Student: The target is a bacterial helix-turn-helix domain protein.

Target sequence: MKAARLETSPRLQRVLDYLSDGREHSTLDIVVGASVCAVNSCIAELRANGYHITCRREGDVWLYRLVARAEAA

Starting nanobody: QVQLVQSGGGLVQAGGSLRLSCAASVRVSSIIFNGWYRQAPGKQRELVADILKRGGIFYADSGKGRFTISRDNAKNTVYLQMNRLKPEDTAVYYCHAFRLGSGPEDAWGQGTQVTVSS

Folding the sequences together gives this model.
């Protein structure tokens, strides 16, 4: 499945903006904070658009953090 | 379109300090990523430091502990304070901004030479 283009995806733009504090956020935090349903899909698509997003597990919770753009043009 | 105007840079002896400035034509608070890249001769452009819209900060390992990025929203300006400079820091430094307007928009400053002599 191809990643959605960032410029035509308001949901990807909301997730990118929400994660721009550079802190770790759970899946539920992103659902609520960025008003999206499919967090895993959004994260995969942002990574495909060149965004470095780390993921780690703490207990039963997955935490995501936007670090940087992987490559600049 | 975002316009970025850089200032600072120049020649400095190893161990010295420099502060780079980058003024933007729009409020920096609307910018998702604002930061600094550098490119040494014969090498690829590399990220040095980024400051994100909601306050996230990233430093590349090459400058971690020596470089500090900051932002003055009143002046629409981001700064890179570079301390304990090494000859390996010699490069052209570029300010970069990324924002989401009607679509993704990248902007680059004109570049400033930083030369660190031994």
């Amino acid at each position: 499945m191809k990643a959605a283009r960032l410029e035509t995806s308001p949901r990807l733009q909301r997730v990118l903006d929400y994660l721009s504090d550079g802190r770790e956020h759970s899946t539920l935090d992103i659902v609520v904070g960025a008003s999206v349903c499919a967090v895993n899909s959004c994260i995969a698509e942002l990574r495909a658009n060149g965004y470095h997003i780390t993921c780690r597990r703490e207990g039963d919770v997955w935490l995501y953090r936007l670090v940087a753009r992987a490559e600049a043009a | 379109q975002v316009q970025l105007v850089q200032s600072g840079g120049g020649l400095v002896q190893a161990g010295g300090s420099l502060r780079l400035s980058c003024a933007a034509s729009v409020r920096v608070s609307s910018i998702i990523f604002n930061g600094w890249y550098r490119q040494a001769p014969g090498k690829q452009r590399e990220l040095v430091a980024d400051i994100l819209k909601r306050g996230g900060i990233f430093y590349a390992d090459s400058g971690k502990g020596r470089f500090t990025i900051s932002r003055d929203n009143a002046k629409n300006t981001v700064y890179l304070q570079m301390n304990r400079l090494k000859p390996e820091d010699t490069a052209v430094y570029y300010c970069h901004a990324f924002r989401l307007g009607s679509g993704p928009e990248d902007a680059w400053g004109q570049g400033t030479q930083v030369t660190v002599s031994s």

Structures and outcomes here all come from computer prediction, with nothing measured in an experiment.

Numbering sequentially along each chain, what does I32G+F33G+R54S do to the binder? Its Ile32 touches target Leu16, its Phe33 meets Tyr51, Leu66, Ala68 and Arg69, and its Arg54 hydrogen-bonds to target Tyr18 and Ser20 and forms a salt bridge with Asp21.

Tutor: It is predicted to impair binding, and no reliable pose emerges. Two hydrophobic side chains and a charge vanish together, so their effects cannot be separated. The start remains the working design.

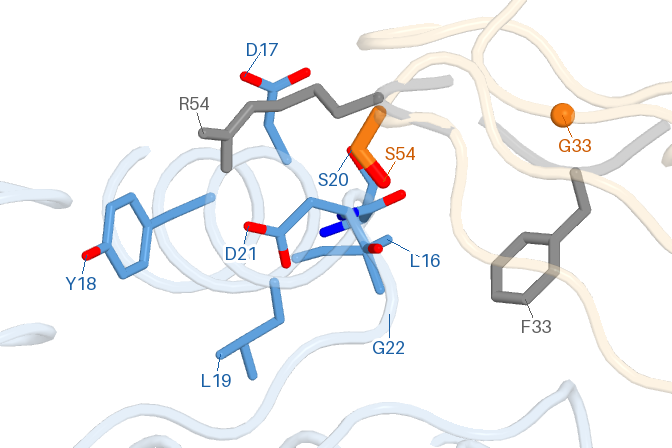
R54S and F33G overlaid on the starting pose near target Leu16 and Asp17 to Gly22, with old side chains gray, new ones orange and target residues blue. Throughout, dashed lines are the polar contacts of just the one model drawn; the text follows the consensus of the predictions, so the two can differ.

Student: What about L52T? In CDR2, Leu52 rests against target Ser20 and Leu66.

Tutor: Expect a weaker binder, whose placement is uncertain. Threonine is shorter and more polar, so it probably covers target Leu66 poorly.

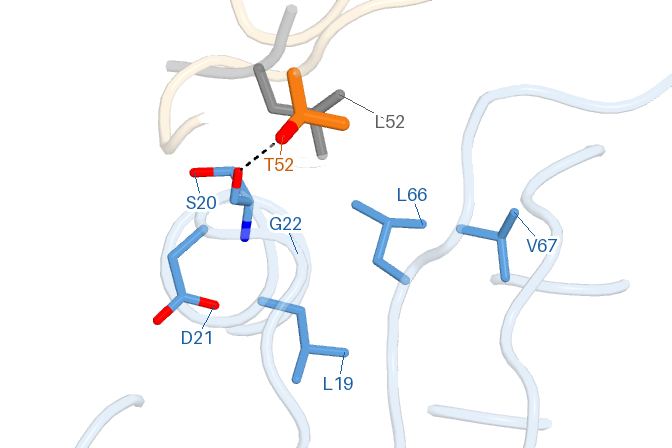
L52T beside target Ser20, Leu66 and Val67.

Student: And F33E+K53Y+F98D? Besides Phe33, this replaces Lys53, paired with target Asp17, and Phe98, which lies against target Tyr51 and Arg69.

Tutor: The combination is predicted to impair binding and yields no trustworthy pose. Putting acids where rings were packed could be costly, as could losing the salt bridge.

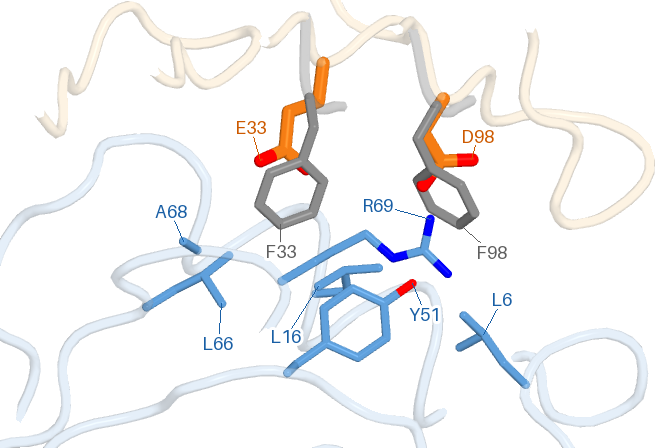
F33E and F98D overlaid on the earlier pose near target Tyr51, Leu66 and Arg69.

Student: How does R54N fare? Arg54 holds the target's Tyr18 backbone, Ser20 and Asp21.

Tutor: It is expected to be a weaker binder, with no settled pose. Asparagine can hydrogen-bond, but lacks arginine's reach and the positive charge that presumably suits target Asp21.

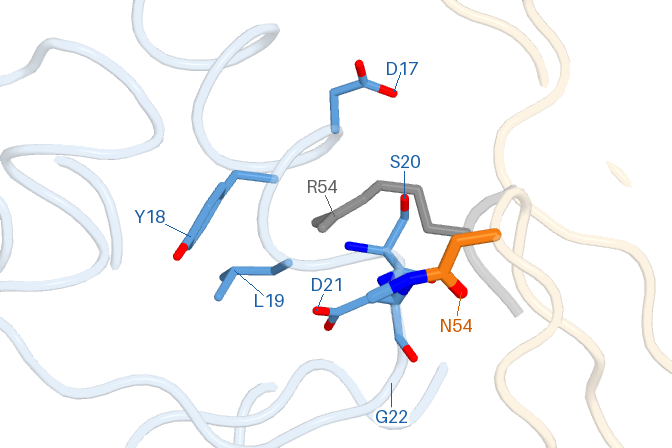
R54N beside target Asp17 to Gly22.

Student: What does K53R do? Lys53 packs against target Asp17 and pairs with its charge.

Tutor: Predicted binding is about the same. Arginine keeps the salt bridge, and binder Tyr37 picks up target Glu71. Either positive side chain seems to serve, and the working design retains lysine.

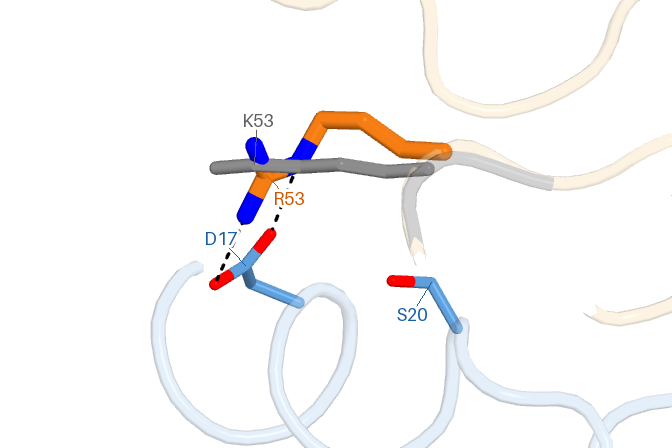
K53R beside target Asp17 and Ser20.

Student: What about I32M, in CDR1, where isoleucine touches target Leu16?

Tutor: This change is predicted to improve binding and enters the working design. Met32 keeps target Leu16 and also reaches Asp17. Its longer, flexible chain probably settles more fully against that helix.

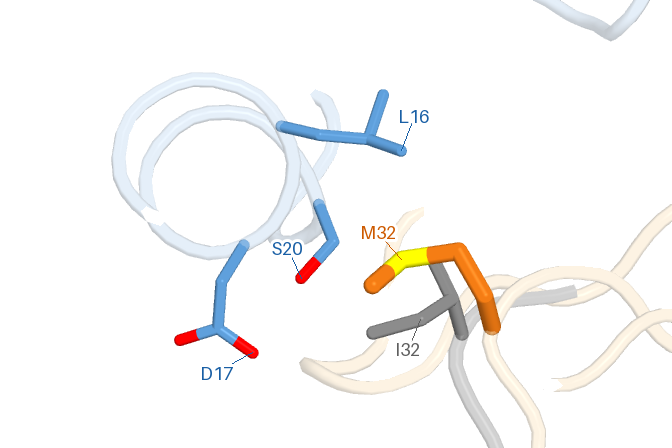
I32M beside target Leu16, Asp17 and Ser20.

Student: With Met32 present, what does L52T do? Leu52 still meets target Ser20 and Leu66.

Tutor: It is expected to be a much weaker binder than the working design, again without a dependable pose. Met32 apparently cannot make up for the lost hydrophobic bulk.

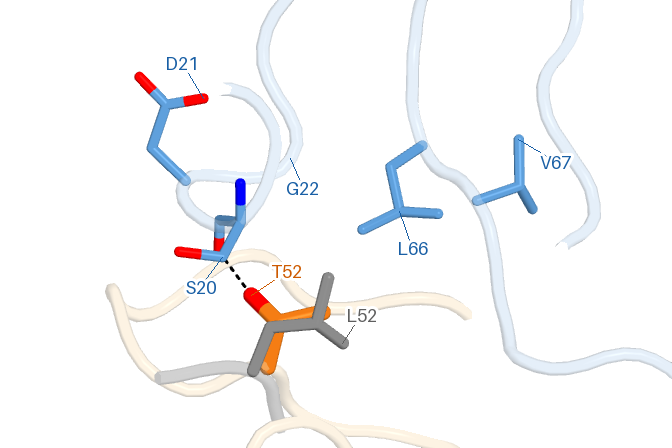
L52T near target Ser20, Gly22, Leu66 and Val67.

Student: And L52I+R54Y+H96F? Leu52 has those same partners, Arg54 spans target Asp17, Tyr18, Ser20 and Asp21, and His96 only grazes target Arg69.

Tutor: Together they are predicted to impair binding severely, leaving the pose unresolved. Losing arginine's charge is a plausible cause, though isoleucine's different branching or the ring at 96 may contribute.

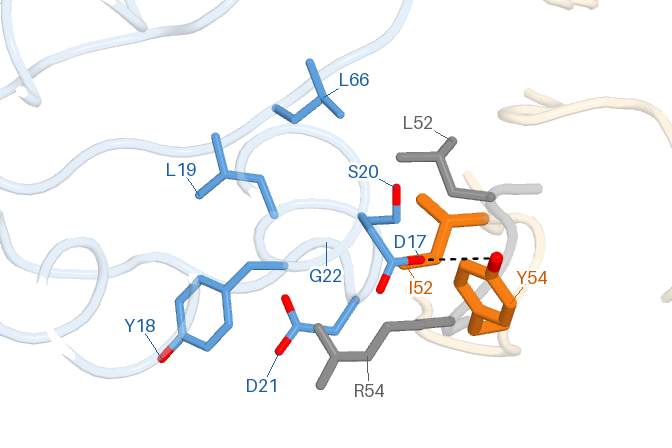
R54Y and L52I near target Asp17 to Gly22 and Leu66.

Student: How about F98Y, in CDR3? Phe98 now lies against target Leu6 and Arg69.

Tutor: Predicted binding is essentially unchanged. Tyrosine only brushes target Leu6, Tyr51 and Arg69, and its hydroxyl seems to add nothing useful. The change is not kept.

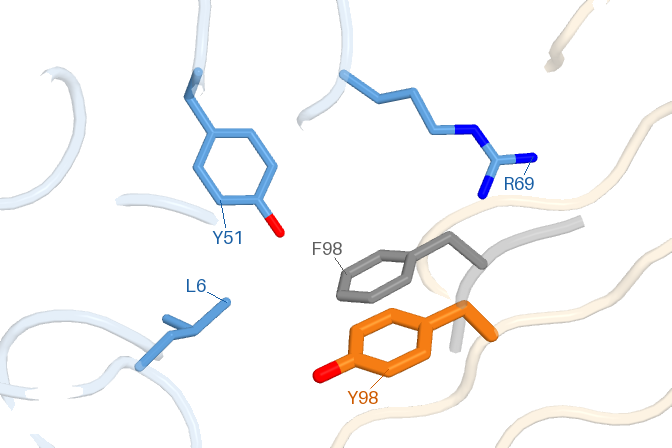
F98Y among target Leu6, Tyr51 and Arg69.

Student: What happens with L52F, replacing the leucine against target Ser20 and Leu66?

Tutor: This is expected to be a much stronger binder, and becomes the working design. Phe52 keeps both partners and adds target Val67, although binder Phe33 loses target Ala68. The broad ring probably covers this hydrophobic strand better than leucine does.

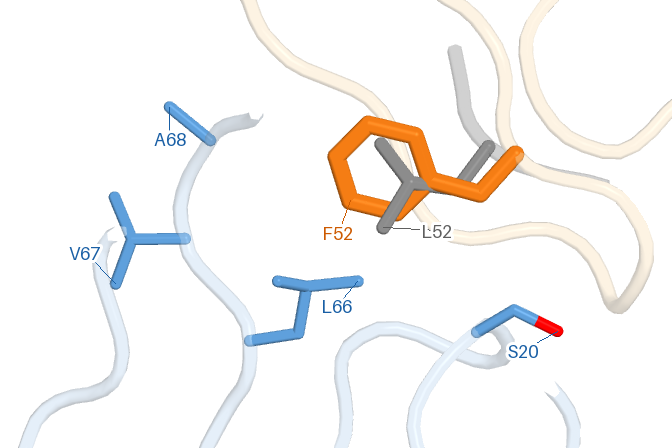
L52F beside target Ser20, Leu66, Val67 and Ala68.

Student: And G56T? Gly56 makes backbone-to-backbone hydrogen bonds with target Ser20 and Asp21.

Tutor: It is predicted to impair binding greatly, and no convincing pose is found. Glycine permits close approach and unusual backbone angles, so a branched side chain may crowd the target or distort the binder's loop.

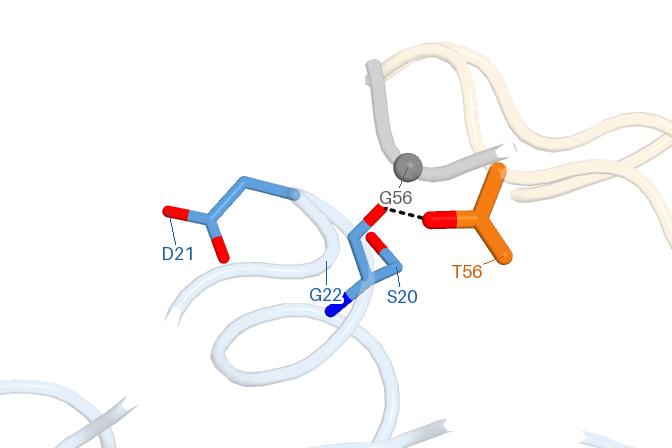
G56T beside target Ser20, Asp21 and Gly22.

Student: What of R54L+G56D+L100K? Arg54 and Gly56 both engage target Ser20 and Asp21, while Leu100 touches target Leu6, Gln13 and Leu16.

Tutor: Expect a far weaker binder, with an uncertain pose. Near target Asp21, a positive charge disappears and a negative one arrives, while lysine brings charge to a largely hydrophobic patch. Any of these could be responsible.

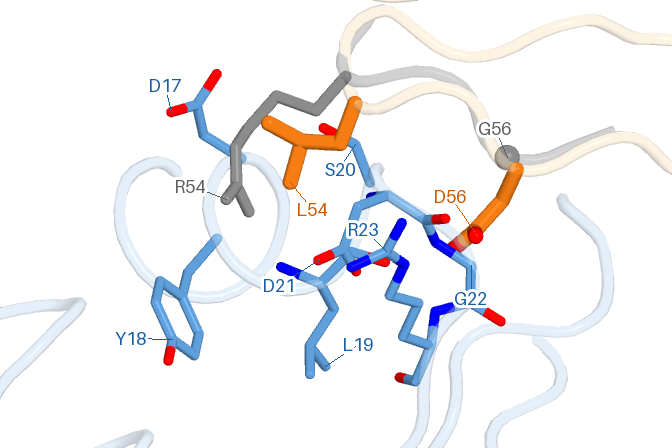
R54L and G56D overlaid on the earlier pose near target Asp17 to Arg23.

Student: And F98L+L100I+D106E? Phe98 now just skims target Leu6, Tyr51 and Arg69, Leu100 meets target Leu6, Gln13 and Leu16, and Asp106 has no lasting partner.

Tutor: The set is predicted to improve binding, and all three join the working design. Leu98 lightly touches target Tyr51 and Arg69, Ile100 keeps Leu6 and Gln13, and Glu106 grazes Ala72 and Ala73. Binder Asp50 gains packing against target Arg69, while binder Gly56 loses its bond to Asp21. These contacts do not clearly explain the gain, and no single change can take credit.

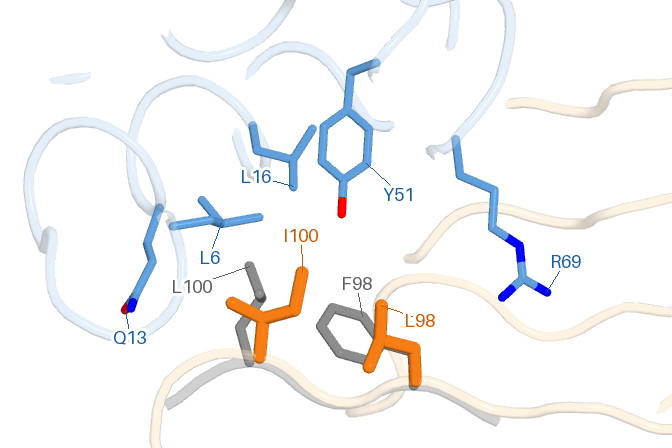
L100I and F98L near target Leu6, Gln13, Leu16, Tyr51 and Arg69.

Student: What does F33L do? Phe33 sits among target Leu16, Tyr51, Leu66 and Arg69.

Tutor: It is predicted to impair binding sharply, with no reliable placement. Leucine is still hydrophobic, which suggests that this site needs the ring's size or flat shape.

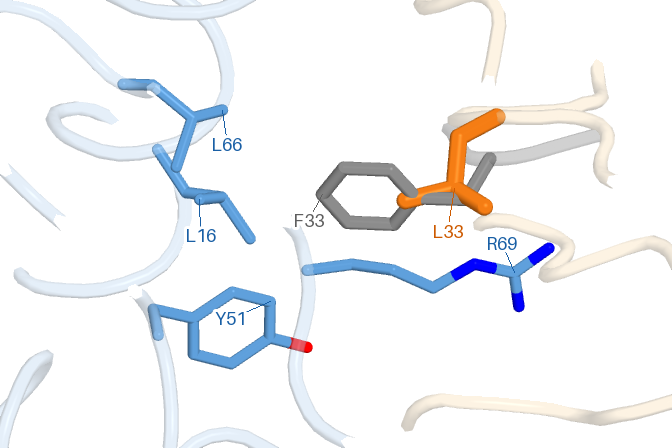
F33L overlaid on the earlier pose among target Leu16, Tyr51, Leu66 and Arg69.

Student: How about F52A, where the ring covers target Ser20, Leu66 and Val67?

Tutor: A much weaker binder is expected. Ala52 touches only target Ser20. Binder Tyr37 also loses its hydrogen bond to target Ala72, and binder Asp50 its packing against Arg69. A methyl group probably leaves a gap that loosens other contacts.

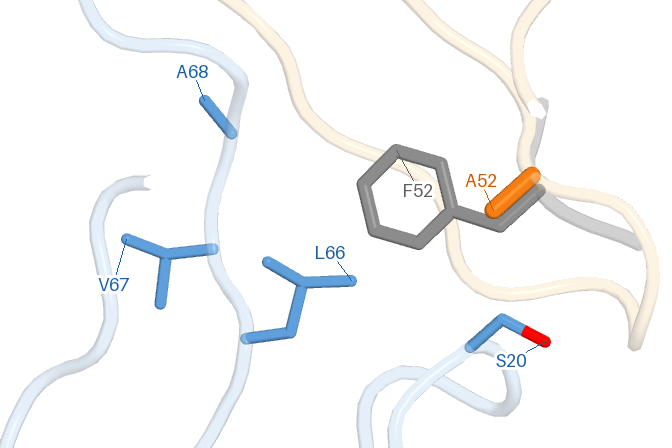
F52A beside target Ser20, Leu66, Val67 and Ala68.

Student: And R54Y+G55I+G101Q? Arg54 engages target Asp17, Tyr18, Ser20 and Asp21, Gly55 bonds to the target's Ser20 backbone, and Gly101 scarcely meets target Gln13.

Tutor: This is predicted to impair binding heavily, and the pose is undetermined. Losing the salt bridge and crowding the CDR2 loop are both plausible reasons, though neither is isolated.

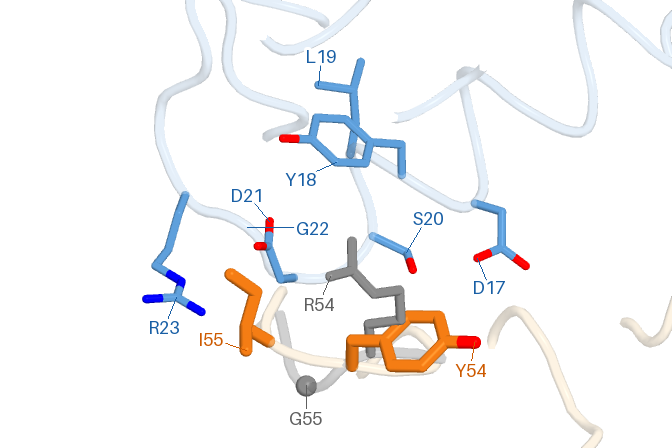
R54Y and G55I overlaid on the earlier pose near target Asp17 to Arg23.

Student: What about F52L+I100L+G101S? Phe52 contacts target Ser20, Leu66 and Val67, Ile100 contacts Leu6 and Gln13, and Gly101 brushes Gln13.

Tutor: It is expected to be a far weaker binder. Leu52 loses target Val67, while Leu100 and Ser101 keep their predecessors' partners. Binder Asp50 lets go of target Arg69, and binder Tyr37 loses its bond to Ala72. Binder Glu106 now pairs with target Arg69, and binder Phe33 and Phe58 gain target Ala68 and Val67, respectively. Given the earlier L52F result, losing the ring is the likeliest cause.

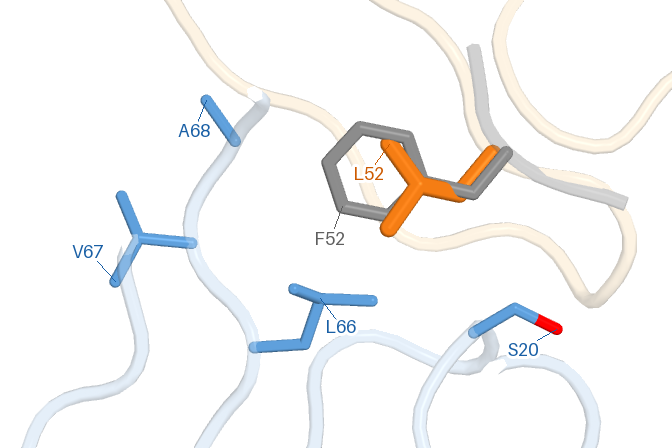
F52L beside target Ser20, Leu66, Val67 and Ala68.

Student: And F52Q+K53T+R54Y? Phe52 covers target Ser20, Leu66 and Val67, while Lys53 and Arg54 pair with target Asp17 and Asp21.

Tutor: These are predicted to impair binding drastically, with no credible pose. The hydrophobic ring and both salt bridges go at once, and each loss may matter.

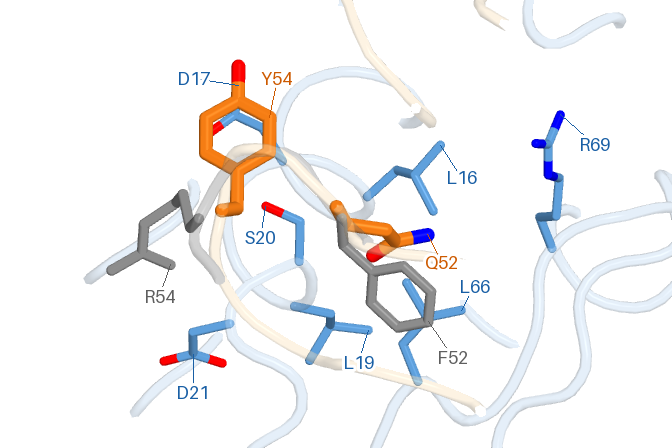
R54Y and F52Q overlaid on the earlier pose near target Asp17, Ser20, Asp21 and Leu66.

Student: Which design comes out best overall?

Tutor: The working design carrying I32M+L52F+F98L+L100I+D106E. It is expected to be a much stronger binder than the start, and its interface is modelled with confidence.

Its sequence is: QVQLVQSGGGLVQAGGSLRLSCAASVRVSSIMFNGWYRQAPGKQRELVADIFKRGGIFYADSGKGRFTISRDNAKNTVYLQMNRLKPEDTAVYYCHALRIGSGPEEAWGQGTQVTVSS

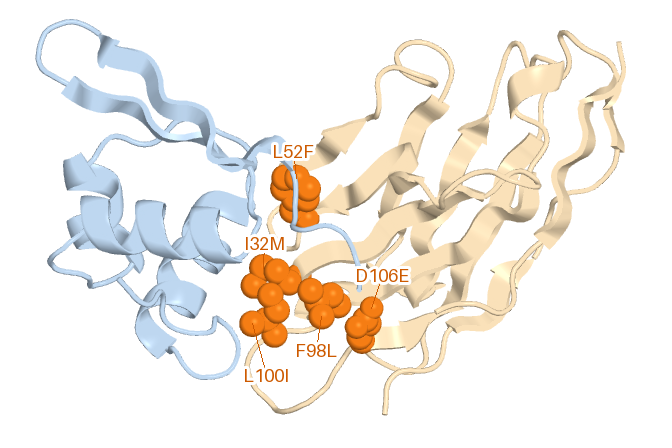
The final complex, with the target pale blue, the binder pale orange and side chains that differ from the start as orange spheres.

Student: So what does this target want from a binder?

Tutor: The predictions favor aromatic rings at binder positions 33 and 52: Phe33 among target Leu16, Tyr51, Leu66 and Arg69, and Phe52 over target Ser20, Leu66 and Val67. Methionine at 32 suits the helix at target Leu16 and Asp17.

They also favor positive charges facing the target's acids, with lysine or arginine at 53 for Asp17 and arginine at 54 for Asp21. Glycine at 56, and perhaps at 55, lets the binder's backbone bond to target Ser20. Binder position 98 appears more tolerant, and leucine or isoleucine at 100 meets target Leu6 and Gln13. Binder Asp50 and His96 hold target Arg69, and Tyr37 and Trp108 meet target Ala72, though none of those four is changed alone.

The predictions argue against shrinking either ring, putting a polar residue at 52, giving up Arg54, or adding bulk at Gly56.